# Mutating a nanobody against MUS81

The target is the crossover junction endonuclease MUS81 from fabids, possibly a single domain of it: MTVSDVFSIQLMQVPQVTEEVALAVLDLYPTLLSLARAYSLLESDVAAQEEMLRTQSNNVVNAGASKNIFHLVWGN

The starting binder is a nanobody, numbered sequentially along its chain: QVQLQESGGGLVQAGGSLRLSCAASGSIFRIIMTGWYRQAPGKQRELLASINVAGYIYYADSVKDRFTISRDNAKNTVYLQINSLKPEDTAVYYCNSIIASPRGGPDEYWGQGTQVTVSS

This is the structural model for those sequences.
């Protein structure tokens, strides 16, 4: 079991995150560290952080999933 | 400046228990995730359990009935309770955390490891 496998499992525990959504996230950010760093670059802009994955995935990650993943990773 | 330090390892007879601690120190803004790994000689490092900032917990199938991860946020410390120990649990146990400092973005940190030896 690698760190990437754990990351995808934890993503699928989030409401509205299906296997398809989790794979789309991993295509953009192969590691939890890379995703966390992307959120960190948006600093305190919670609205941008909540929408980041939706926008970058061209809505494969829907708005609800995008918001829920941000709060899973960043803990707001 | 951020450091992780494991403790609580040692020699124990089969069937015994230990509680491992992973204490984070230094300039910490946010601990995003902490995981416990182990590596036996000649084996690949394997992930055993993790806990993230939101409280989501993962266990590897090989240990899920015997190991319990928990956290004390006031002490920036994550624990791994390891019960019903078997000789095959003998390994160096490592903690790994993704931590953001107040001035820096997230980065990955490893502790130095703590030896667990289970005698038959």
């Amino acid at each position: 079991m690698t760190v990437s496998d754990v990351f995808s499992i934890q993503l699928m525990q989030v409401p509205q995150v299906t296997e398809e959504v989790a794979l789309a996230v991993l295509d953009l950010y192969p590691t939890l560290l890379s995703l966390a760093r992307a959120y960190s670059l948006l600093e305190s802009d919670v609205a941008a952080q909540e929408e980041m994955l939706r926008t970058q995935s061209n809505n494969v990650v829907n708005a609800g999933a995008s918001k829920n993943i941000f709060h899973l990773v960043w803990g707001n | 400046q951020v450091q992780l330090q494991e403790s609580g390892g040692g020699l124990v007879q089969a069937g015994g228990s230990l509680r491992l601690s992973c204490a984070a120190s230094g300039s910490i803004f946010r601990i995003i995730m902490t995981g416990w790994y182990r590596q036996a000689p000649g084996k690949q490092r394997e992930l055993l359990a993790s806990i993230n900032v939101a409280g989501y917990i993962y266990y590897a199938d090989s240990v899920k009935d015997r190991f319990t991860i928990s956290r004390d946020n006031a002490k920036n410390t994550v624990y791994l309770q390891i019960n019903s120990l078997k000789p095959e649990d003998t390994a160096v146990y490592y903690c790994n955390s993704i931590i953001a400092s107040p001035r820096g973005g997230p980065d990955e940190y490893w502790g130095q490891g703590t030896q667990v030896t289970v005698s038959s």

All structures and binding outcomes here come from computer prediction, with nothing measured in the lab.

Design 1. Mutating asparagine 52 to isoleucine, in the binder's CDR2, leaves the ranking about the same. Asn52 only grazes the target's Leu72, whereas isoleucine packs against it, and the binder's Val53 picks up the target's Val73. Pairing nonpolar side chains is reasonable chemistry, but the added contacts bring no predicted benefit. The starting design remains the parent, the best so far and the base for the next mutation.

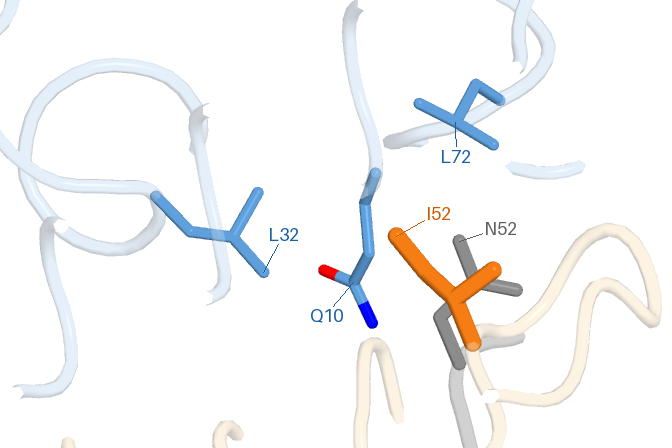
Asparagine 52 to isoleucine near the target's Gln10, Leu32 and Leu72, with the old side chain gray, the new one orange and target residues blue. Throughout, dashed lines are the polar contacts of just the one model drawn; the text counts only contacts that most of the models share.

Design 2. Changing valine 53 to phenylalanine, also in CDR2, ranks worse. Both side chains rest on the target's Gly75, so the ring finds no new partner, while the binder's Ala54 loses the target's Leu72. The bulky ring may nudge the loop away from the surface. The parent is kept.

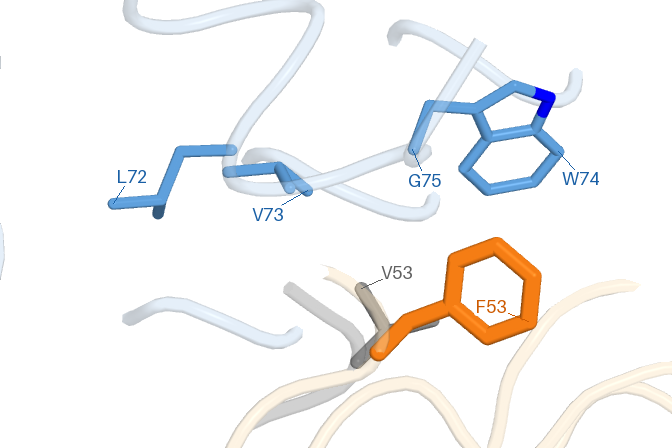
Valine 53 to phenylalanine beside the target's Leu72, Val73, Trp74 and Gly75.

Design 3. Tyrosine 56 to phenylalanine in CDR2, together with proline 106 to tyrosine in CDR3, is far inferior by the score. In the parent, Tyr56 lies against the target's Gln13 and Leu72. Pro106 nestles against the target's Ala36, Arg37, Ser40 and Trp74, and its backbone hydrogen-bonds to Arg37. The mutant cannot be placed reliably on the target. Crowding at 106 is plausible, but the two effects are inseparable, and both mutations are dropped.

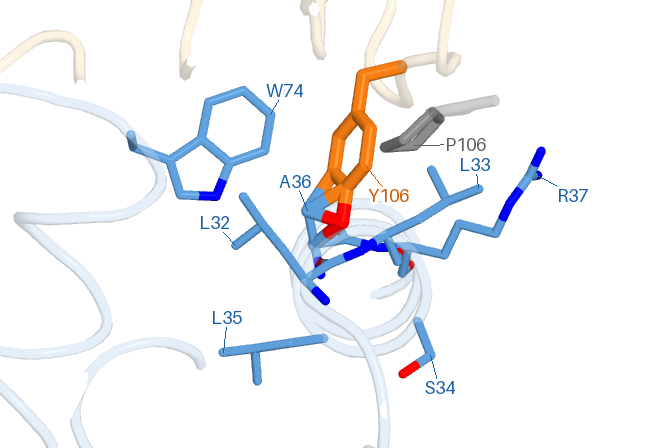
Proline 106 to tyrosine, with the target's Leu32 through Arg37 and Trp74.

Design 4. The pairing of arginine 30 to glutamate in CDR1 and isoleucine 98 to leucine in CDR3 ranks far worse. The parent's Arg30 packs on the target's Trp74 and hydrogen-bonds to its backbone, while Ile98 meets the target's Leu32 and Leu33. No trustworthy binding arrangement emerges for the mutant. Glutamate reverses a charge and cannot donate a side-chain hydrogen bond, and leucine branches differently from isoleucine, so either could be responsible. Neither is kept.

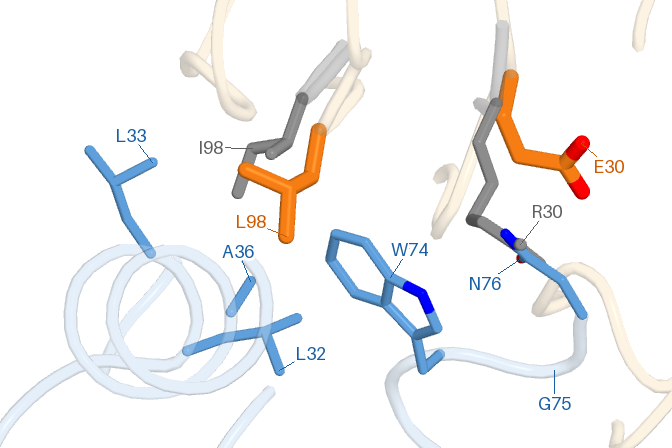
Isoleucine 98 to leucine and arginine 30 to glutamate, with the target's Leu32, Leu33, Ala36 and Trp74 through Asn76.

Design 5. With asparagine 52 to leucine and proline 106 to glutamine, the design ranks far worse. Its position on the target is too uncertain to read contacts from. Since the similar isoleucine was tolerated at 52, suspicion falls on the long, polar glutamine in proline's closely packed site, though this pair cannot prove it. The parent stands.

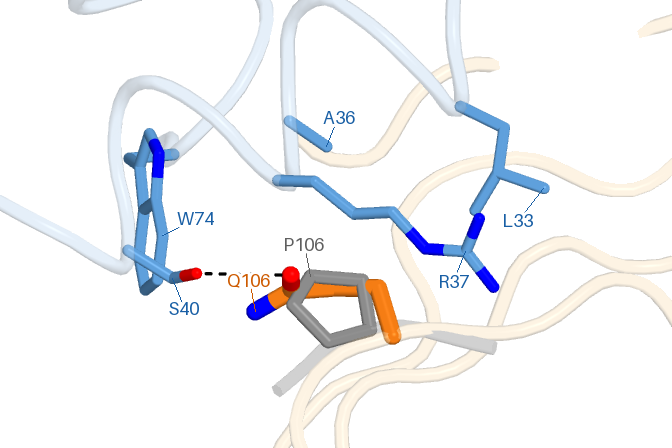
Proline 106 to glutamine among the target's Leu33, Ala36, Arg37, Ser40 and Trp74.

Design 6. Tyrosine 58 to asparagine, in CDR2, comes out about level with the parent. The ring's packing on the target's Val6 and Ile9 gives way to a hydrogen bond with Gln13. Elsewhere, the binder's Asn96 bonds to the backbone of the target's Val3, its Glu108 bonds to Thr2, and its Ile98 touches Ser4. These gains may offset the lost ring, but the mutation is not carried forward.

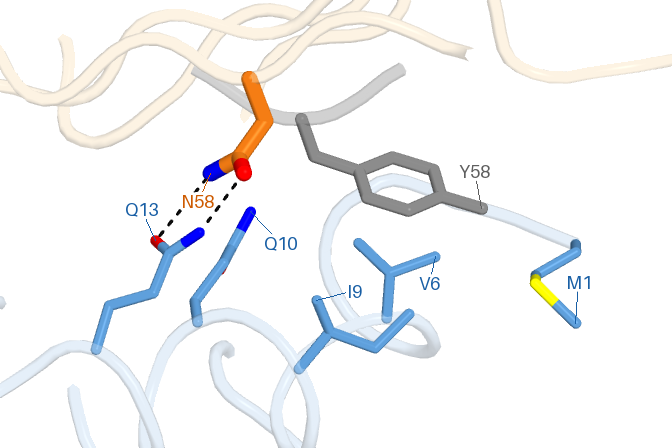
Tyrosine 58 to asparagine near the target's Met1, Val6, Ile9, Gln10 and Gln13.

Design 7. On its own, proline 106 to asparagine ranks far worse and is discarded. The prediction no longer settles on a dependable complex, showing that this one position can unsettle the whole modelled interface. Asparagine is fairly small, so bulk is an unlikely explanation. Its amide probably sheds water without finding good partners beside the target's Ala36 and Trp74.

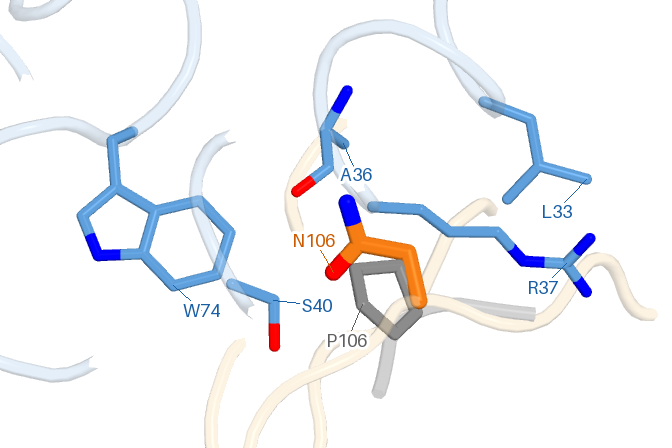
Proline 106 to asparagine, laid onto the parent's pose, with the target's Leu33, Ala36, Arg37, Ser40 and Trp74.

Design 8. Proline 106 to histidine is likewise far inferior by the score. Again there is no credible placement to inspect. Histidine is both larger and more polar than proline, which fits the inference that this part of the target prefers something compact and nonpolar. The parent is unchanged.

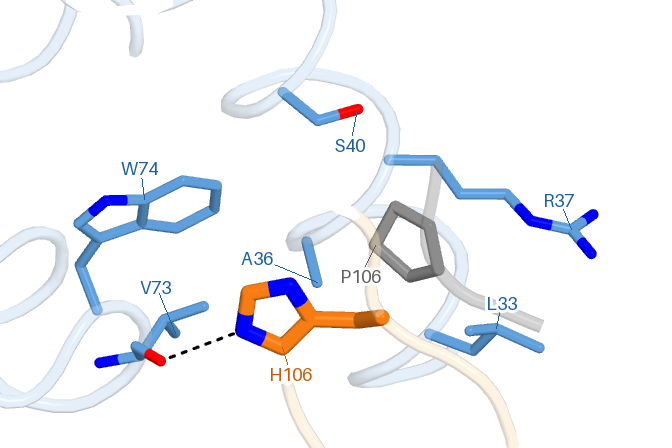
Proline 106 to histidine, with the target's Leu33, Ala36, Arg37, Ser40, Val73 and Trp74.

Design 9. Combining arginine 30 to proline with aspartate 107 to glutamate, in CDR3, ranks far worse. The parent's Asp107 forms a salt bridge with the target's Arg37, and glutamate keeps the charge but carries it farther out. Proline cannot reproduce the hydrogen bond from Arg30 to the target's Trp74, and it constrains the loop. With the mutant's binding geometry unresolved, neither can be singled out, and both are left behind.

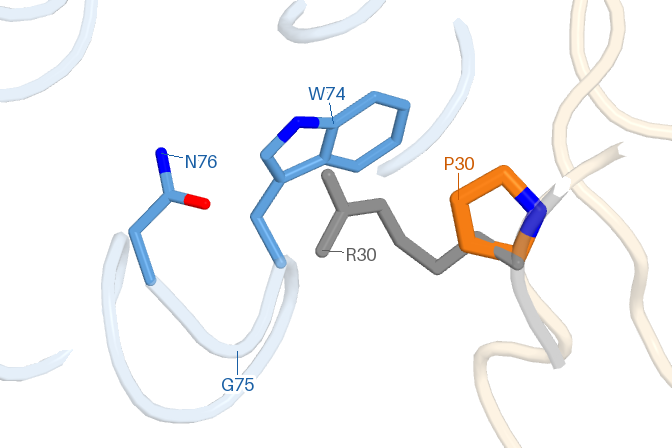
Arginine 30 to proline, laid onto the parent's pose, near the target's Trp74, Gly75 and Asn76.

Design 10. Mutating tyrosine 56 to aspartate ranks worse. Tyrosine spans the target's Gln13 and Leu72, but the short aspartate scarcely reaches Leu72, and the binder's Ala54 loses that leucine too. A small charged group seems a poor substitute for a broad ring over this partly nonpolar surface. Tyr56 stays.

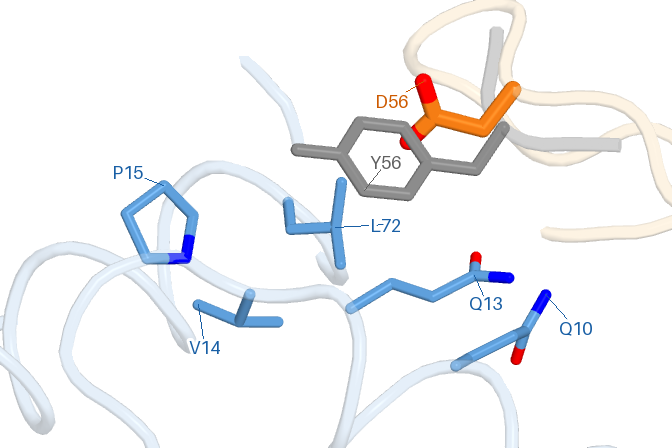
Tyrosine 56 to aspartate near the target's Gln10, Gln13, Val14, Pro15 and Leu72.

Design 11. Isoleucine 32 to tyrosine in CDR1, with isoleucine 98 to valine, is far inferior by the score. In the parent, both isoleucines press on the target's Leu32. Now Tyr32 retains only the target's Trp74, and the shorter Val98 only its Leu33. Losing both contacts with the same leucine probably loosens the hydrophobic core of the interface, although each mutation's share is unknown. Both are rejected.

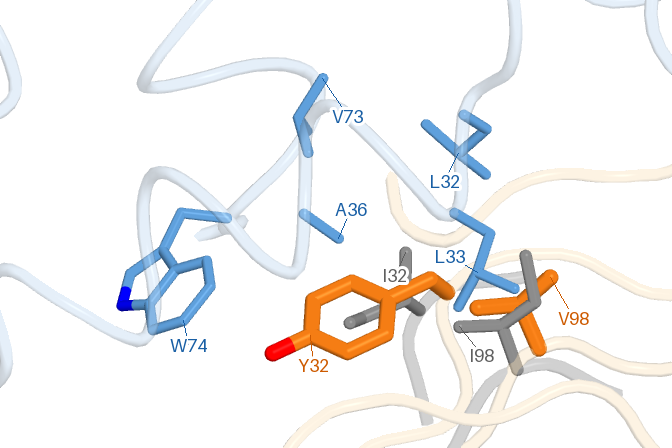
Isoleucine 32 to tyrosine and isoleucine 98 to valine, with the target's Leu32, Leu33, Ala36, Val73 and Trp74.

Design 12. Arginine 30 to lysine, together with valine 53 to isoleucine, ranks better. Lysine preserves the positive charge, the packing on the target's Trp74 and the hydrogen bond to its backbone. Ile53 keeps the target's Gly75 and also reaches Trp74, which phenylalanine did not. That added contact is a plausible source of the gain, but neither mutation is tested alone. This design becomes the parent.

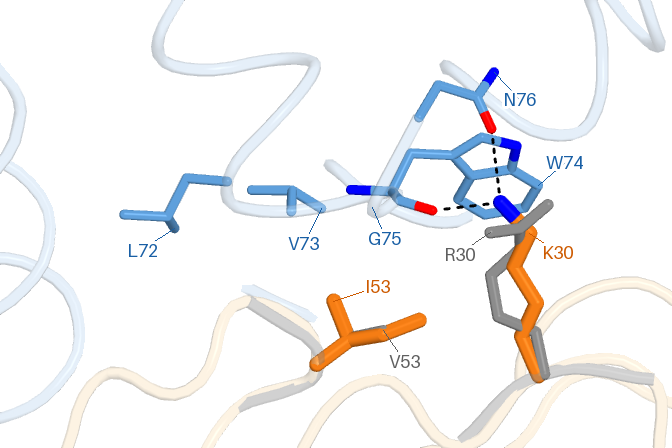
Valine 53 to isoleucine and arginine 30 to lysine beside the target's Leu72 through Asn76.

Design 13. Changing tyrosine 58 to tryptophan is superior by the score. In the current parent, Tyr58 touches the target's Met1 and Val6, and tryptophan holds both while adding Ile9. The larger ring appears to cover more of this nonpolar patch at the start of the target chain. Trp58 is carried into the new parent.

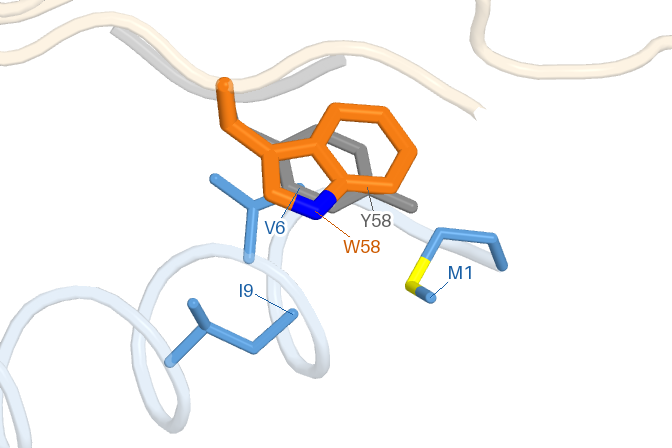
Tyrosine 58 to tryptophan against the target's Met1, Val6 and Ile9.

Design 14. The combination of isoleucine 32 to tyrosine and proline 106 to glutamate ranks far worse. The binder shifts, and its Trp58 loses the target's Val6. Tyr32 touches the target's Ala36, Val73 and Trp74 but again misses Leu32. Glu106 keeps its packing and backbone bond with the target's Arg37 and hydrogen-bonds to Ser40, yet gives up Ala36 and Trp74. The new contacts seem not to repay the lost nonpolar ones, and neither mutation is kept.

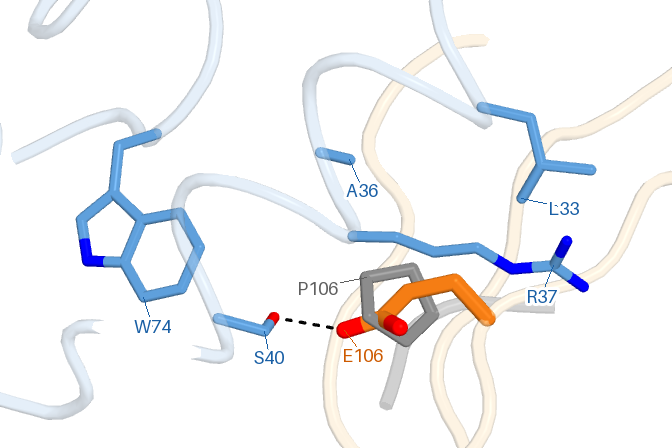
Proline 106 to glutamate, with the target's Leu33, Ala36, Arg37, Ser40 and Trp74.

Design 15. Isoleucine 57 to arginine, in CDR2, makes no real difference to the ranking. Neither side chain touches the target consistently, although the binder's residues 56 and 58 both do. Neighbours along a strand tend to face opposite ways, which may explain why so large a chemical change is tolerated. The parent keeps Ile57.

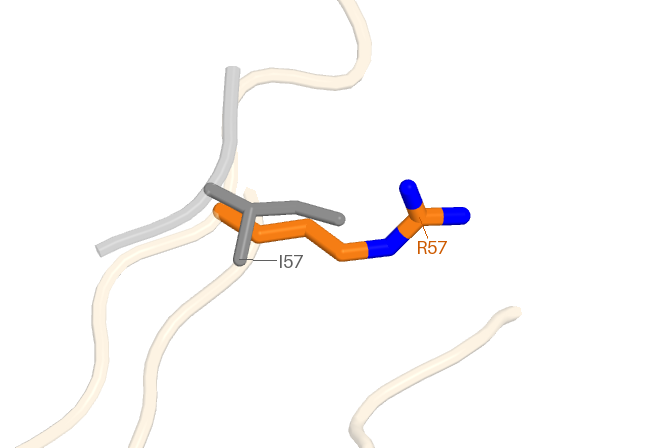
Isoleucine 57 to arginine, with no target residue close enough to be drawn.

Design 16. Reverting tryptophan 58 to tyrosine while mutating proline 102 to arginine, in CDR3, ranks worse. Tyr58 meets only the target's Ile9, losing Met1 and Val6, and position 102 has no stable partner before or after. The reduced coverage agrees with design 13, though removing a proline could also alter the loop. The parent is retained.

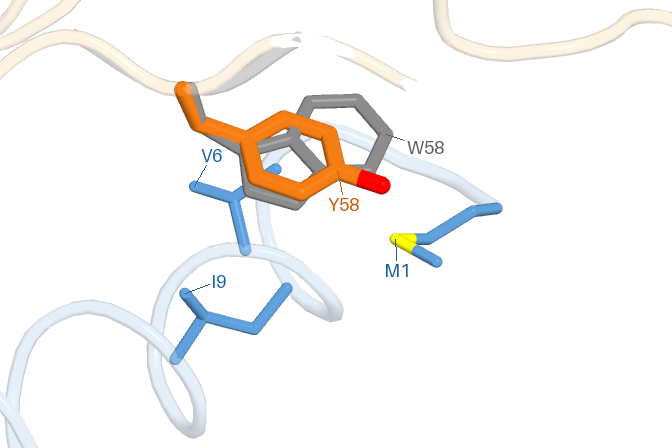
Tryptophan 58 to tyrosine near the target's Met1, Val6 and Ile9.

Design 17. Isoleucine 32 to arginine is far inferior by the score. Arginine keeps the target's Trp74 but loses Leu32, and the binder moves. Its Lys30 lets go of Trp74 entirely, and its framework Tyr37 leaves the target's Val3. New contacts from the binder's Leu47 to Gln10 and from its Trp58 to Gln13 do not compensate. A long, charged side chain apparently cannot fill this hydrophobic site, so Ile32 stays.

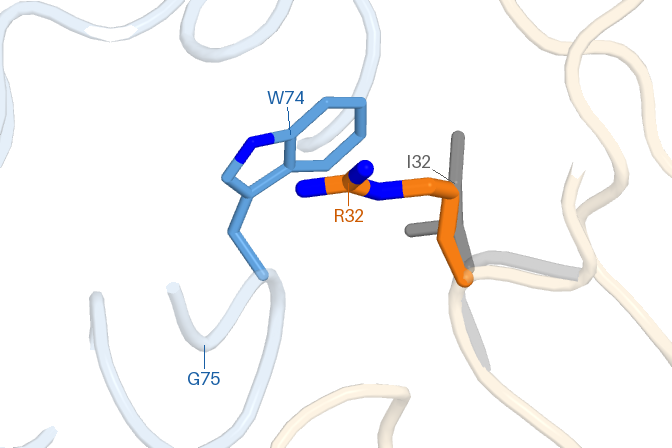
Isoleucine 32 to arginine, with the old binder laid onto the new pose, near the target's Trp74 and Gly75.

Design 18. Mutating proline 106 to valine ranks better. Valine keeps the target's Ala36, Arg37 and Trp74, including the backbone bond to Arg37, and trades Ser40 for the nonpolar Leu33. The binder's Ile32 also gains the target's Val73, its Tyr56 gains Gln10, and its Ala100 gains Trp74. The site therefore seems to need a compact hydrophobic side chain more than proline's rigidity. Val106 is kept.

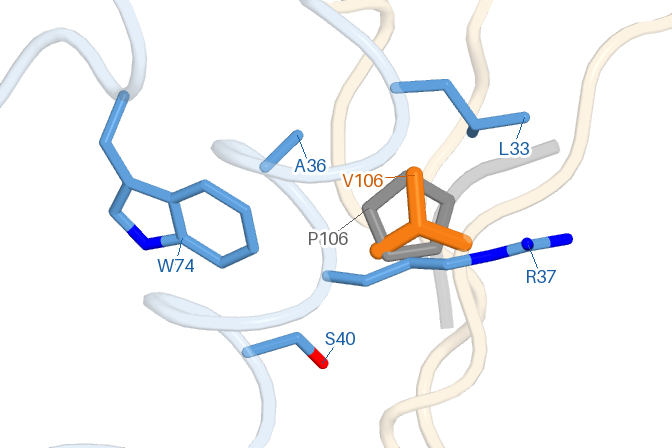
Proline 106 to valine among the target's Leu33, Ala36, Arg37, Ser40 and Trp74.

Design 18 is the best overall, ranking far better than the start with a confidently predicted interface. It carries arginine 30 to lysine, valine 53 to isoleucine, tyrosine 58 to tryptophan and proline 106 to valine.

Its sequence is: QVQLQESGGGLVQAGGSLRLSCAASGSIFKIIMTGWYRQAPGKQRELLASINIAGYIWYADSVKDRFTISRDNAKNTVYLQINSLKPEDTAVYYCNSIIASPRGGVDEYWGQGTQVTVSS

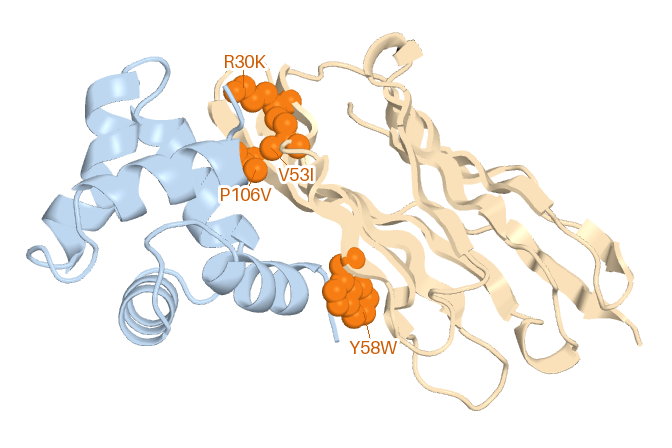
The final complex, with the target pale blue, the binder pale orange and side chains that differ from the start as orange spheres.

The predictions favor a binder that closely covers the target's Leu32, Leu33, Ala36 and Trp74 with nonpolar side chains. Binder positions 32 and 106 are the clearest cases, suiting isoleucine and valine respectively. Ile98 adds packing on the target's Leu32, and Ile53 on its Trp74. Broad aromatic rings do well alongside this core, with the binder's Tyr56 over the target's Gln10 and Leu72, and its Trp58 over Met1 and Val6. The binder's Met33, Tyr37 and Leu47, never varied here, extend the coverage around the target's Val3.

The favored designs also keep a few polar links: the binder's Lys30 to the backbone of the target's Trp74, and both the backbone of 106 and the Asp107 side chain to the target's Arg37. Positions 30, 98 and 107 were changed only in pairs, so their individual requirements are less certain, while 52 and 57 show some tolerance. The predictions argue against polar or bulky residues at 106, arginine and probably tyrosine at 32, phenylalanine at 53 and aspartate at 56. They favor modest extensions of nonpolar packing that leave the existing contacts largely in place.